The target is a major paralogous domain-containing protein from an unclassified Fibrobacter.

Target sequence: MRSATALPLMCKIMAPLGAPFYIFQYMKSLIQILFLSASLLLAQNIDESVIGGSKNLTLDDALCKGCEILRYDSTDSTSCESCADYVSCNQDGDIVTYSSGPMGSWTNVESVVVSKGDARSLPKCKLRFSSNLKLRLGMTKSEVLKTGLYFRRTSDKTWEWMSWSRLEGSPDEAGNDWHEWQGRTLEFCNEKLCSFGYWCSVFDSGPSDAEIKEFSKP

Starting minibinder sequence: MKVQVKVFLLKGGKLKYYSKIVDVDDPESLDRLVKLAKGARRVIIKITEELPKELEKKVKKKIKKRFKEKGVSVSVISALKDLPEKLRR

Structure prediction before any mutation:
Amino acid sequence: MRSATALPLMCKIMAPLGAPFYIFQYMKSLIQILFLSASLLLAQNIDESVIGGSKNLTLDDALCKGCEILRYDSTDSTSCESCADYVSCNQDGDIVTYSSGPMGSWTNVESVVVSKGDARSLPKCKLRFSSNLKLRLGMTKSEVLKTGLYFRRTSDKTWEWMSWSRLEGSPDEAGNDWHEWQGRTLEFCNEKLCSFGYWCSVFDSGPSDAEIKEFSKP
Amino acid sequence: MKVQVKVFLLKGGKLKYYSKIVDVDDPESLDRLVKLAKGARRVIIKITEELPKELEKKVKKKIKKRFKEKGVSVSVISALKDLPEKLRR
Repeated sequence: MRSATALPLMCKIMAPLGAPFYIFQYMKSLIQILFLSASLLLAQNIDESVIGGSKNLTLDDALCKGCEILRYDSTDSTSCESCADYVSCNQDGDIVTYSSGPMGSWTNVESVVVSKGDARSLPKCKLRFSSNLKLRLGMTKSEVLKTGLYFRRTSDKTWEWMSWSRLEGSPDEAGNDWHEWQGRTLEFCNEKLCSFGYWCSVFDSGPSDAEIKEFSKP
Repeated sequence: MKVQVKVFLLKGGKLKYYSKIVDVDDPESLDRLVKLAKGARRVIIKITEELPKELEKKVKKKIKKRFKEKGVSVSVISALKDLPEKLRR
């Protein structure tokens, strides 16, 4: 016995025009109004699942009123961890930076970083980023460990996590074994989380055995 | 022969990039490119100008050869079609 068929059933079984068609058009308009209203009331909430070159989030999607995208510059010769194209904005006093990445279109968001700093000079974010690990600035190392992920300690202030998945259709005709790589880099200041980032990009190889061991819990 | 490239590095747990002009017939130019990439966990070099297919293969081969000689792993790509379909937009 089916219990959740009201809306799809109305759409599927109404073939002839007339009163059912009028109700369908009226419902379509009301659904559109409700969807737009919900979007305005609830700001678009996102997490790490939409970050990556294979995903659909773009810098234009992150572009808030008063924000600026620095255009990617083929002549950029400076070493900069987030200097491709990016949008920085103020989310409840936190600095949130969305950056495009090197693979695919220059407009795709491949990284997000939440960091401490003077966010008052930045426009309010259009998107609301909430980590799917519930990470937030000010967390202690003990609180971060409760996420259940294994973070490799790169230094006493920097923790890293990485994960990989092989892309469908790999290896390709040229022998490239395309993998999606994702990572999180955490920075601690005075023993409190002062920056956390997530990135997701694609490379033409998977991890080595040494890399798998490096990022696996003992 | 001078070729415009973008160099993408996974280094220090972060993505980094550079725009460079590389003379593939000058060993010192290739060595500067390798030195830039040294210490990275992964390196991708994207040729950002269109080249005839045979010249493109030659350029890729010269870059890959020098990186191999210096013991640095590298991927060299030149067109969006070299990437998985999800990244071609």

All structures and binding changes described here are computed predictions, not experimental observations.

## Step 1: binder position 17

Q: Does Y to D at position 17 compromise predicted binding relative to the starting design?

A: Yes, severely. The binder's Y17, on its second strand, rests against the target's C83 and A84. The variant cannot be placed reliably, but a short, charged side chain probably makes a poor cover for these nonpolar residues. Y17 stays.

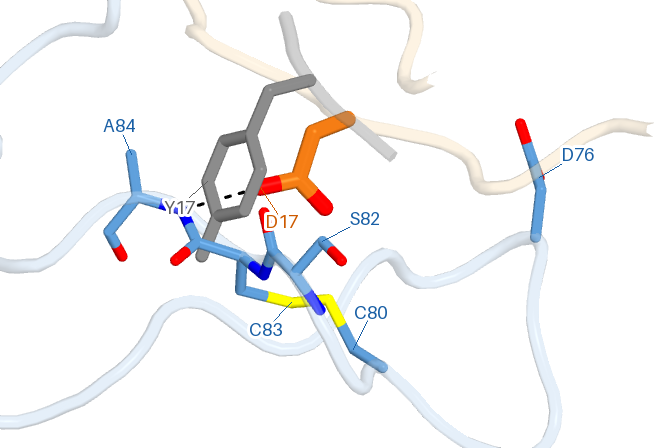
Y to D at position 17 near the target's C83 and A84, with the old side chain gray, the new one orange and target residues blue. The close-ups each come from a single predicted structure, whose polar contacts are dashed; the discussion ignores those that don't recur across predictions.

## Step 2: binder position 87

Q: After L to N at position 87, is the binder predicted to attach better than before?

A: No, it attaches less well. L87, in a binder loop, lies against the target's G53, S54 and V202. N87 keeps S54 and V202 but loses G53, and its polar amide is probably a poorer partner for valine. L87 is kept.

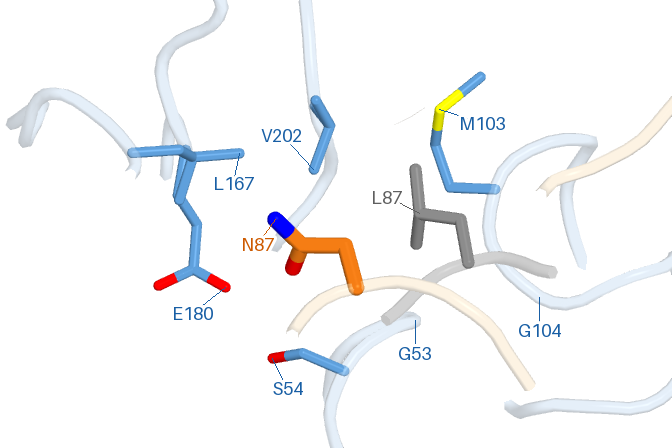
L to N at position 87, with the target's G53, S54 and V202.

## Step 3: binder position 84

Q: Should I expect P to A at position 84 to leave binding intact, or change it?

A: Expect a change for the worse. The ring of P84, in the same binder loop, meets the target's L167 and W178. The variant's pose is uncertain, though alanine plausibly offers less nonpolar surface and leaves the loop floppier. P84 remains.

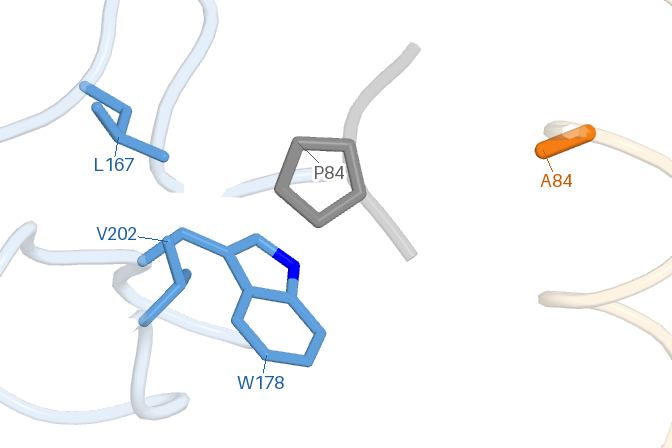
P to A at position 84, laid onto the earlier pose beside the target's L167 and W178.

## Step 4: binder position 10

Q: In which direction does L to M at position 10 push predicted binding?

A: Downward. L10, on the binder's first strand, nestles among the target's M162, W181, W199 and F203. No dependable pose emerges for M10. Methionine is also hydrophobic, so the loss suggests that shape matters in this largely aromatic pocket. L10 stays.

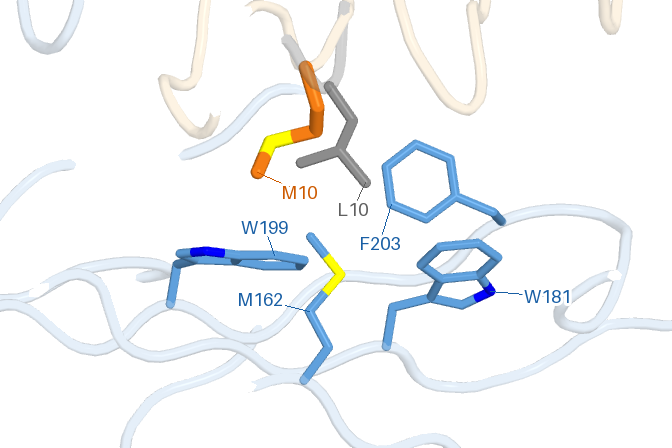
L to M at position 10, laid onto the earlier pose among the target's M162, W181, W199 and F203.

## Step 5: binder position 10

Q: Is the target predicted to be bound less tightly after L to V at position 10?

A: Yes, less tightly. Valine is shorter and branches nearer the backbone, so it may fall short of the target rings that the binder's L10 reaches. The model is unsure how this variant sits, and leucine is retained.

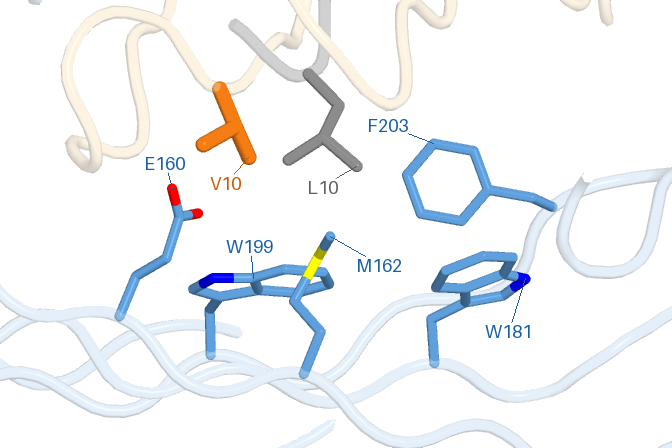
L to V at position 10, with the target's M162, W181, W199 and F203.

## Step 6: binder position 14

Q: Does K to R at position 14 compromise predicted binding relative to the best design so far?

A: No, it roughly matches it. K14, on the binder's second strand, only grazes the target's E81, T185 and E187. R14 forms a salt bridge with E187, but the binder's S19 loses the target's S74, and its R89 loses a hydrogen bond to the target's N108. Gain and losses may cancel, and K14 is kept.

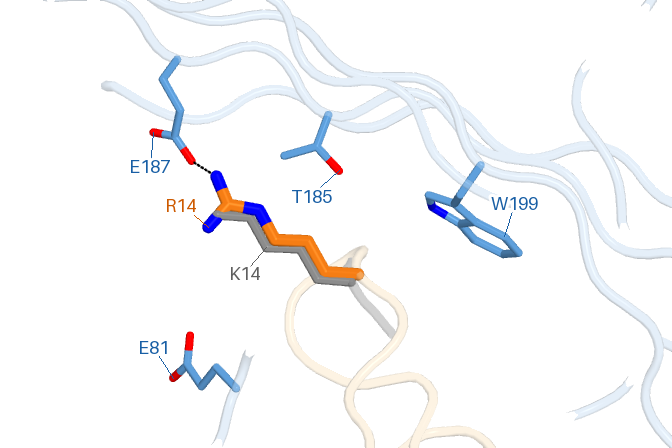
K to R at position 14, near the target's E81, T185 and E187.

## Step 7: binder position 42

Q: After R to Y at position 42, does the model have the binder attaching better?

A: No, far less well. R42, on the binder's third strand, lies against the target's W181 and F203, hydrogen-bonds to S205 and the backbone of G206, and forms a salt bridge with E211. The variant has no trustworthy pose. Tyrosine could supply nonpolar surface, but presumably cannot replace the charged, hydrogen-bonding tip. R42 stays.

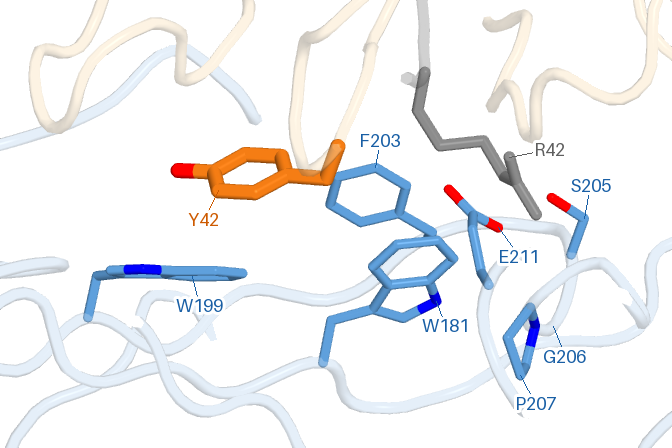
R to Y at position 42, with the target's W181, F203, S205, G206 and E211.

## Step 8: binder position 41

Q: Should I expect binding to survive R to N at position 41 unchanged?

A: No, expect it to become much worse. The binder's R41, also on the third strand, touches the target's M162 and F215 and forms salt bridges with E211 and E214 on a helix. It also sits near the like charge of the target's R152. Where N41 would lie is unclear, but losing arginine's reach and charge probably costs far more than easing that repulsion saves. R41 remains.

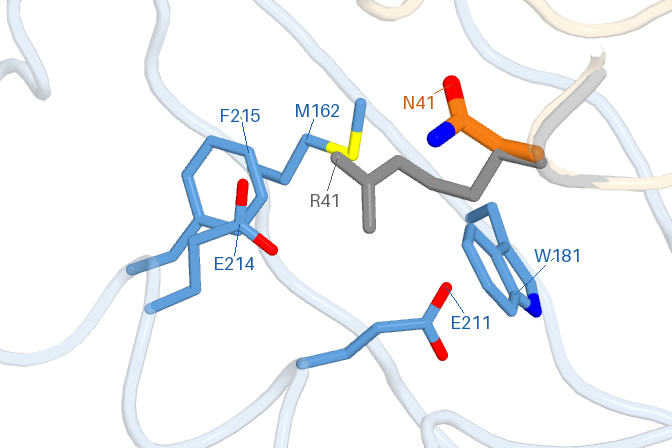
R to N at position 41, laid onto the earlier pose by the target's M162, E211, E214 and F215.

## Step 9: binder position 42

Q: Which way does R to E at position 42 move predicted binding?

A: Sharply downward. The substitution would put a negative charge where the binder's R42 pairs with the target's E211. The model settles on no reliable arrangement, but the result agrees with step 7 in suggesting a need for a long, positive hydrogen-bond donor. R42 is retained.

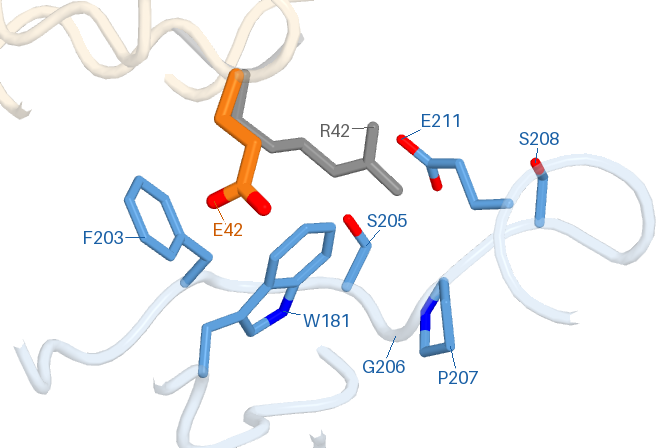
R to E at position 42, laid onto the earlier pose near the target's S205, G206 and E211.

## Step 10: binder position 10

Q: Will the modelled hold on the target be looser after L to K at position 10?

A: Yes, much looser. The variant's placement is uncertain. Lysine lacks the branched shape of the binder's L10, and its charge would probably be costly to bury among the target's M162, W181, W199 and F203. L10 stays.

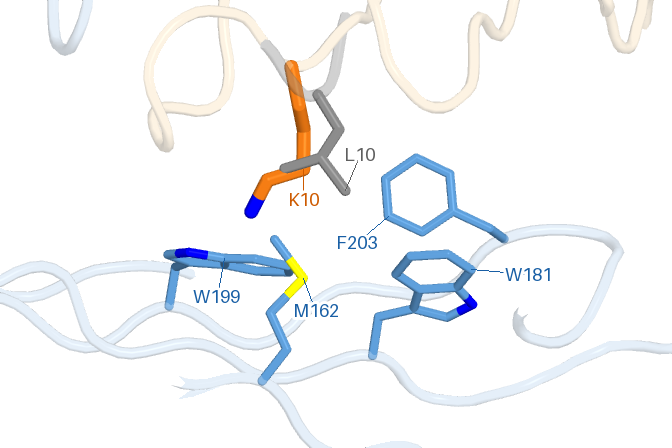
L to K at position 10, laid onto the earlier pose among the target's M162, W181, W199 and F203.

## Step 11: binder position 15

Q: Does L to M at position 15 compromise computed binding?

A: Yes, it does. L15, on the binder's second strand, contacts the target's W199, S201 and F203, sharing both aromatic residues with the binder's L10. M15 yields no firm pose; its more flexible chain may fit those rings less snugly. L15 is kept.

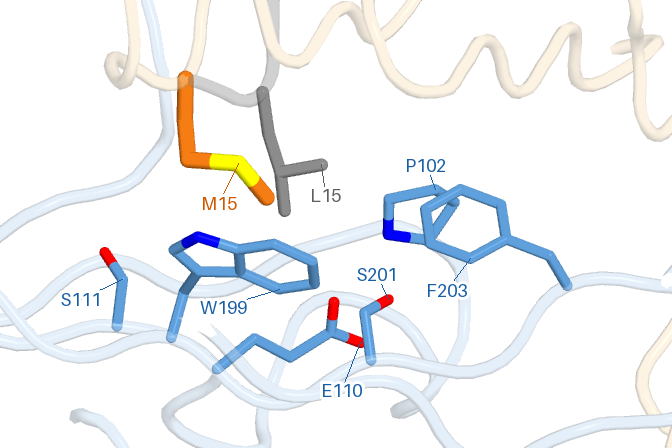
L to M at position 15, with the target's W199, S201 and F203.

## Step 12: binder position 10

Q: After L to Q at position 10, is attachment predicted to be better than before?

A: No, it is far poorer. Glutamine is uncharged, but its amide needs hydrogen-bond partners that the target's nonpolar pocket around the binder's L10 is unlikely to supply. This is an inference, since the variant cannot be positioned with confidence. L10 remains.

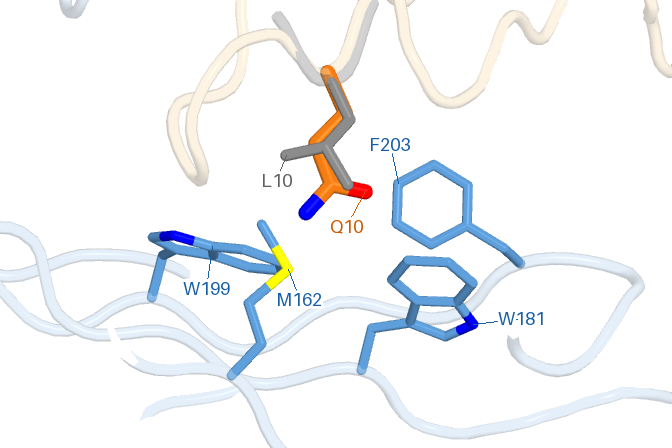
L to Q at position 10, laid onto the earlier pose among the target's M162, W181, W199 and F203.

## Step 13: binder position 75

Q: Should I expect S to G at position 75 to leave binding intact, or change it?

A: Expect a change for the better. S75, on the binder's fourth strand, hydrogen-bonds to the target's D204, and G75 does so through its backbone. Elsewhere, the binder's Y17 loses its packing against the target's C83. These contacts do not clearly explain the gain, though removing the side chain may ease the approach to D204. G75 is carried forward.

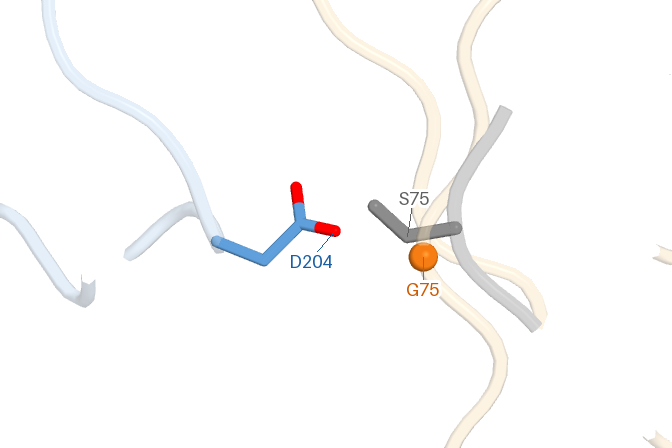
S to G at position 75, beside the target's D204.

## Step 14: binder position 10

Q: With G75 in place, in which direction does L to M at position 10 push predicted binding?

A: Steeply downward against the best design so far. The binder's L10 still occupies the target's pocket of M162, W181, W199 and F203, and methionine again leaves the pose in doubt. The apparent preference for leucine's shape survives the change at position 75, so L10 stays.

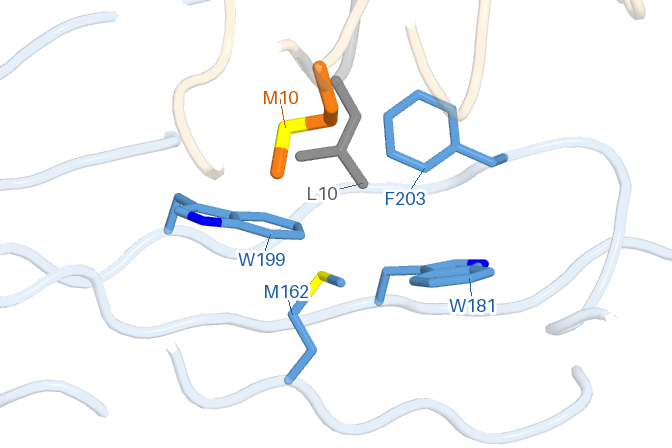
L to M at position 10 in the G75 design, laid onto the earlier pose among the target's M162, W181, W199 and F203.

## Step 15: binder position 44

Q: Is the target expected to be bound less tightly after I to M at position 44?

A: No, more tightly. In the best design so far, I44 on the binder's third strand touches the target's M103, F203 and D204. M44 keeps these and also reaches W178. Here the longer, flexible chain seems to help because more aromatic surface lies within range. M44 is carried forward alongside G75.

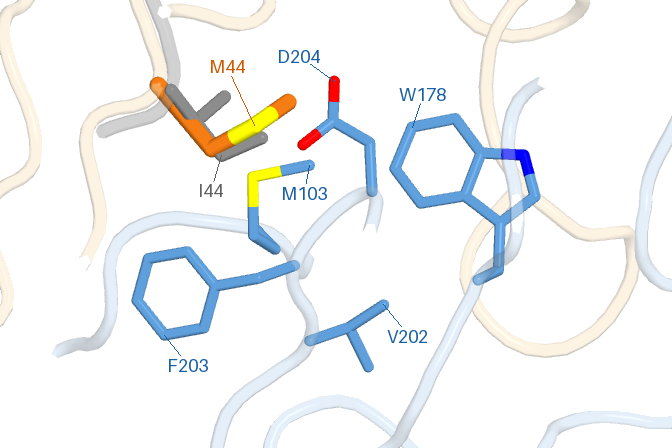
I to M at position 44, with the target's M103, W178, F203 and D204.

## Step 16: binder position 8

Q: Does F to K at position 8 compromise predicted binding relative to the best design so far?

A: No, it improves it. F8, on the binder's first strand, rests on the target's P102 and M103. K8 leaves P102, lies along M103 and F203, and hydrogen-bonds to S201 and the backbone of V202. Lysine probably suits this spot because its stem can pack while its tip finds polar partners.

Other contacts shift and may contribute. The binder's K6 moves from the target's W106 to P102, and the binder's Y17 gains a hydrogen bond to the target's E110. The target's M103 gains the binder's K46 but loses its M44 and L83. K8 joins G75 and M44.

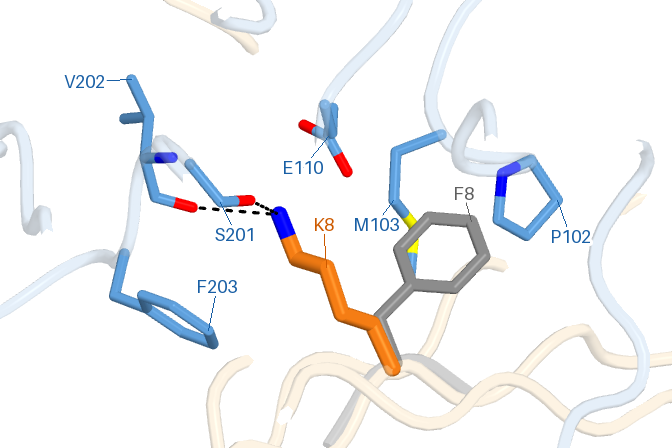
F to K at position 8, with the target's P102, M103, S201, V202 and F203.

## Step 17: binder position 20

Q: After K to R at position 20, is the binder predicted to attach better?

A: No, about as before. K20, on the binder's second strand, just brushes the target's T78, and R20 only skims S77, T78 and C80. Both keep a positive charge at the fringe of the interface, which likely explains the tie. K20 is kept.

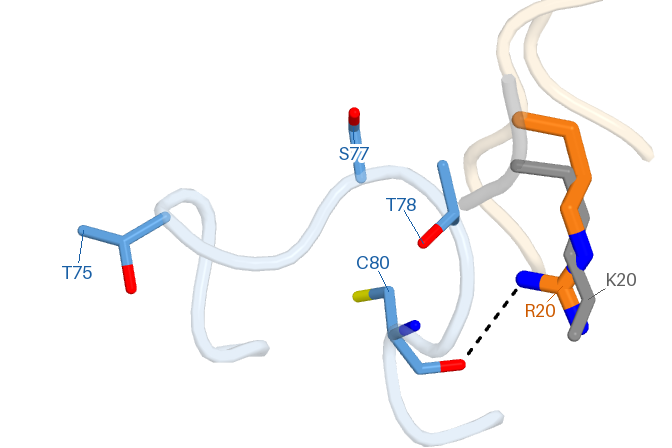
K to R at position 20, near the target's S77, T78 and C80.

## Step 18: binder position 10

Q: Should I expect L to R at position 10 to leave binding as it is, or change it?

A: Expect a change for the worse. The binder's R10 forms a salt bridge with the target's E160 and still touches M162 and W199, but gives up W181 and F203. The binder's G13 loses its backbone hydrogen bond to the target's W199. The binder's R41 leaves the target's M162 and the unfavorable company of R152, while the binder's K6 regains the target's W106. The salt bridge apparently cannot repay the poorer fit in the pocket. L10 stays.

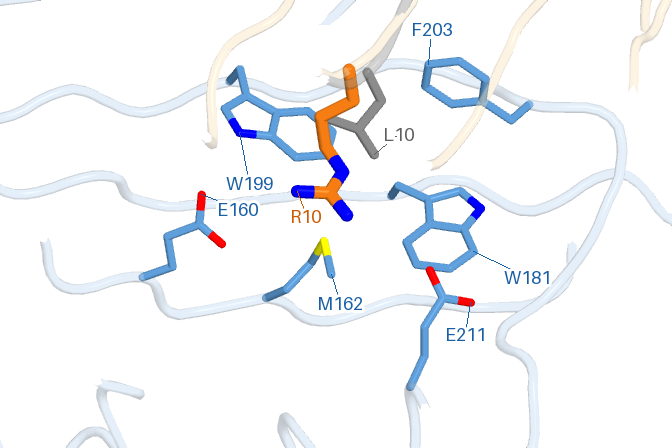
L to R at position 10, with the target's E160, M162, W181, W199 and F203.

## The resulting design

The best design overall comes from step 16 and combines S to G at position 75, I to M at position 44 and F to K at position 8. It is predicted to bind far better than the starting design, with a confidently modelled interface.

Final sequence: MKVQVKVKLLKGGKLKYYSKIVDVDDPESLDRLVKLAKGARRVMIKITEELPKELEKKVKKKIKKRFKEKGVSVGVISALKDLPEKLRR

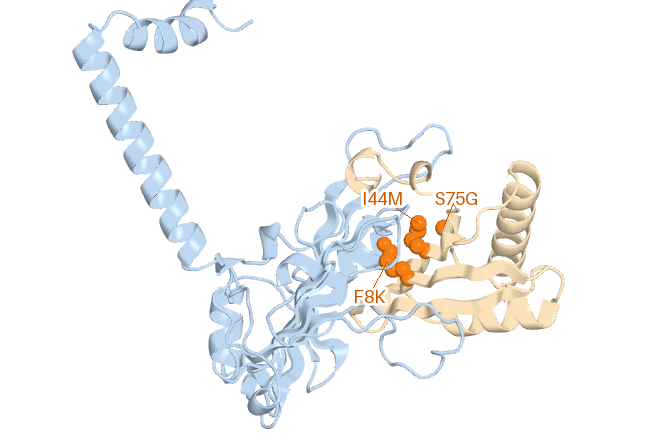
The whole final complex, with the target pale blue, the binder pale orange and the side chains that differ from the start as orange spheres.

## What this target wants

The predictions favor leucine at binder positions 10 and 15, against the target's aromatic patch around W199 and F203. They favor arginine at 41 and 42, where long stems cover nonpolar surface and charged tips meet the target's E211 and, for position 41, E214. They also favor tyrosine at binder position 17 over the target's C83 and A84, with proline at 84 and leucine at 87 covering the target's L167, W178 and V202.

The predicted gains come from methionine at binder position 44, reaching the target's W178; lysine at 8, hydrogen-bonding to the target's S201 and V202 backbone; and glycine at 75, for less clear reasons. Lysine and arginine do about equally well at the peripheral positions 14 and 20.

The predictions argue against removing or reversing the positive charge at 41 or 42, and against smaller or more polar residues at 17, 84 and 87. They also disfavor methionine at 15 and every replacement tried at 10, whether nonpolar, polar or charged.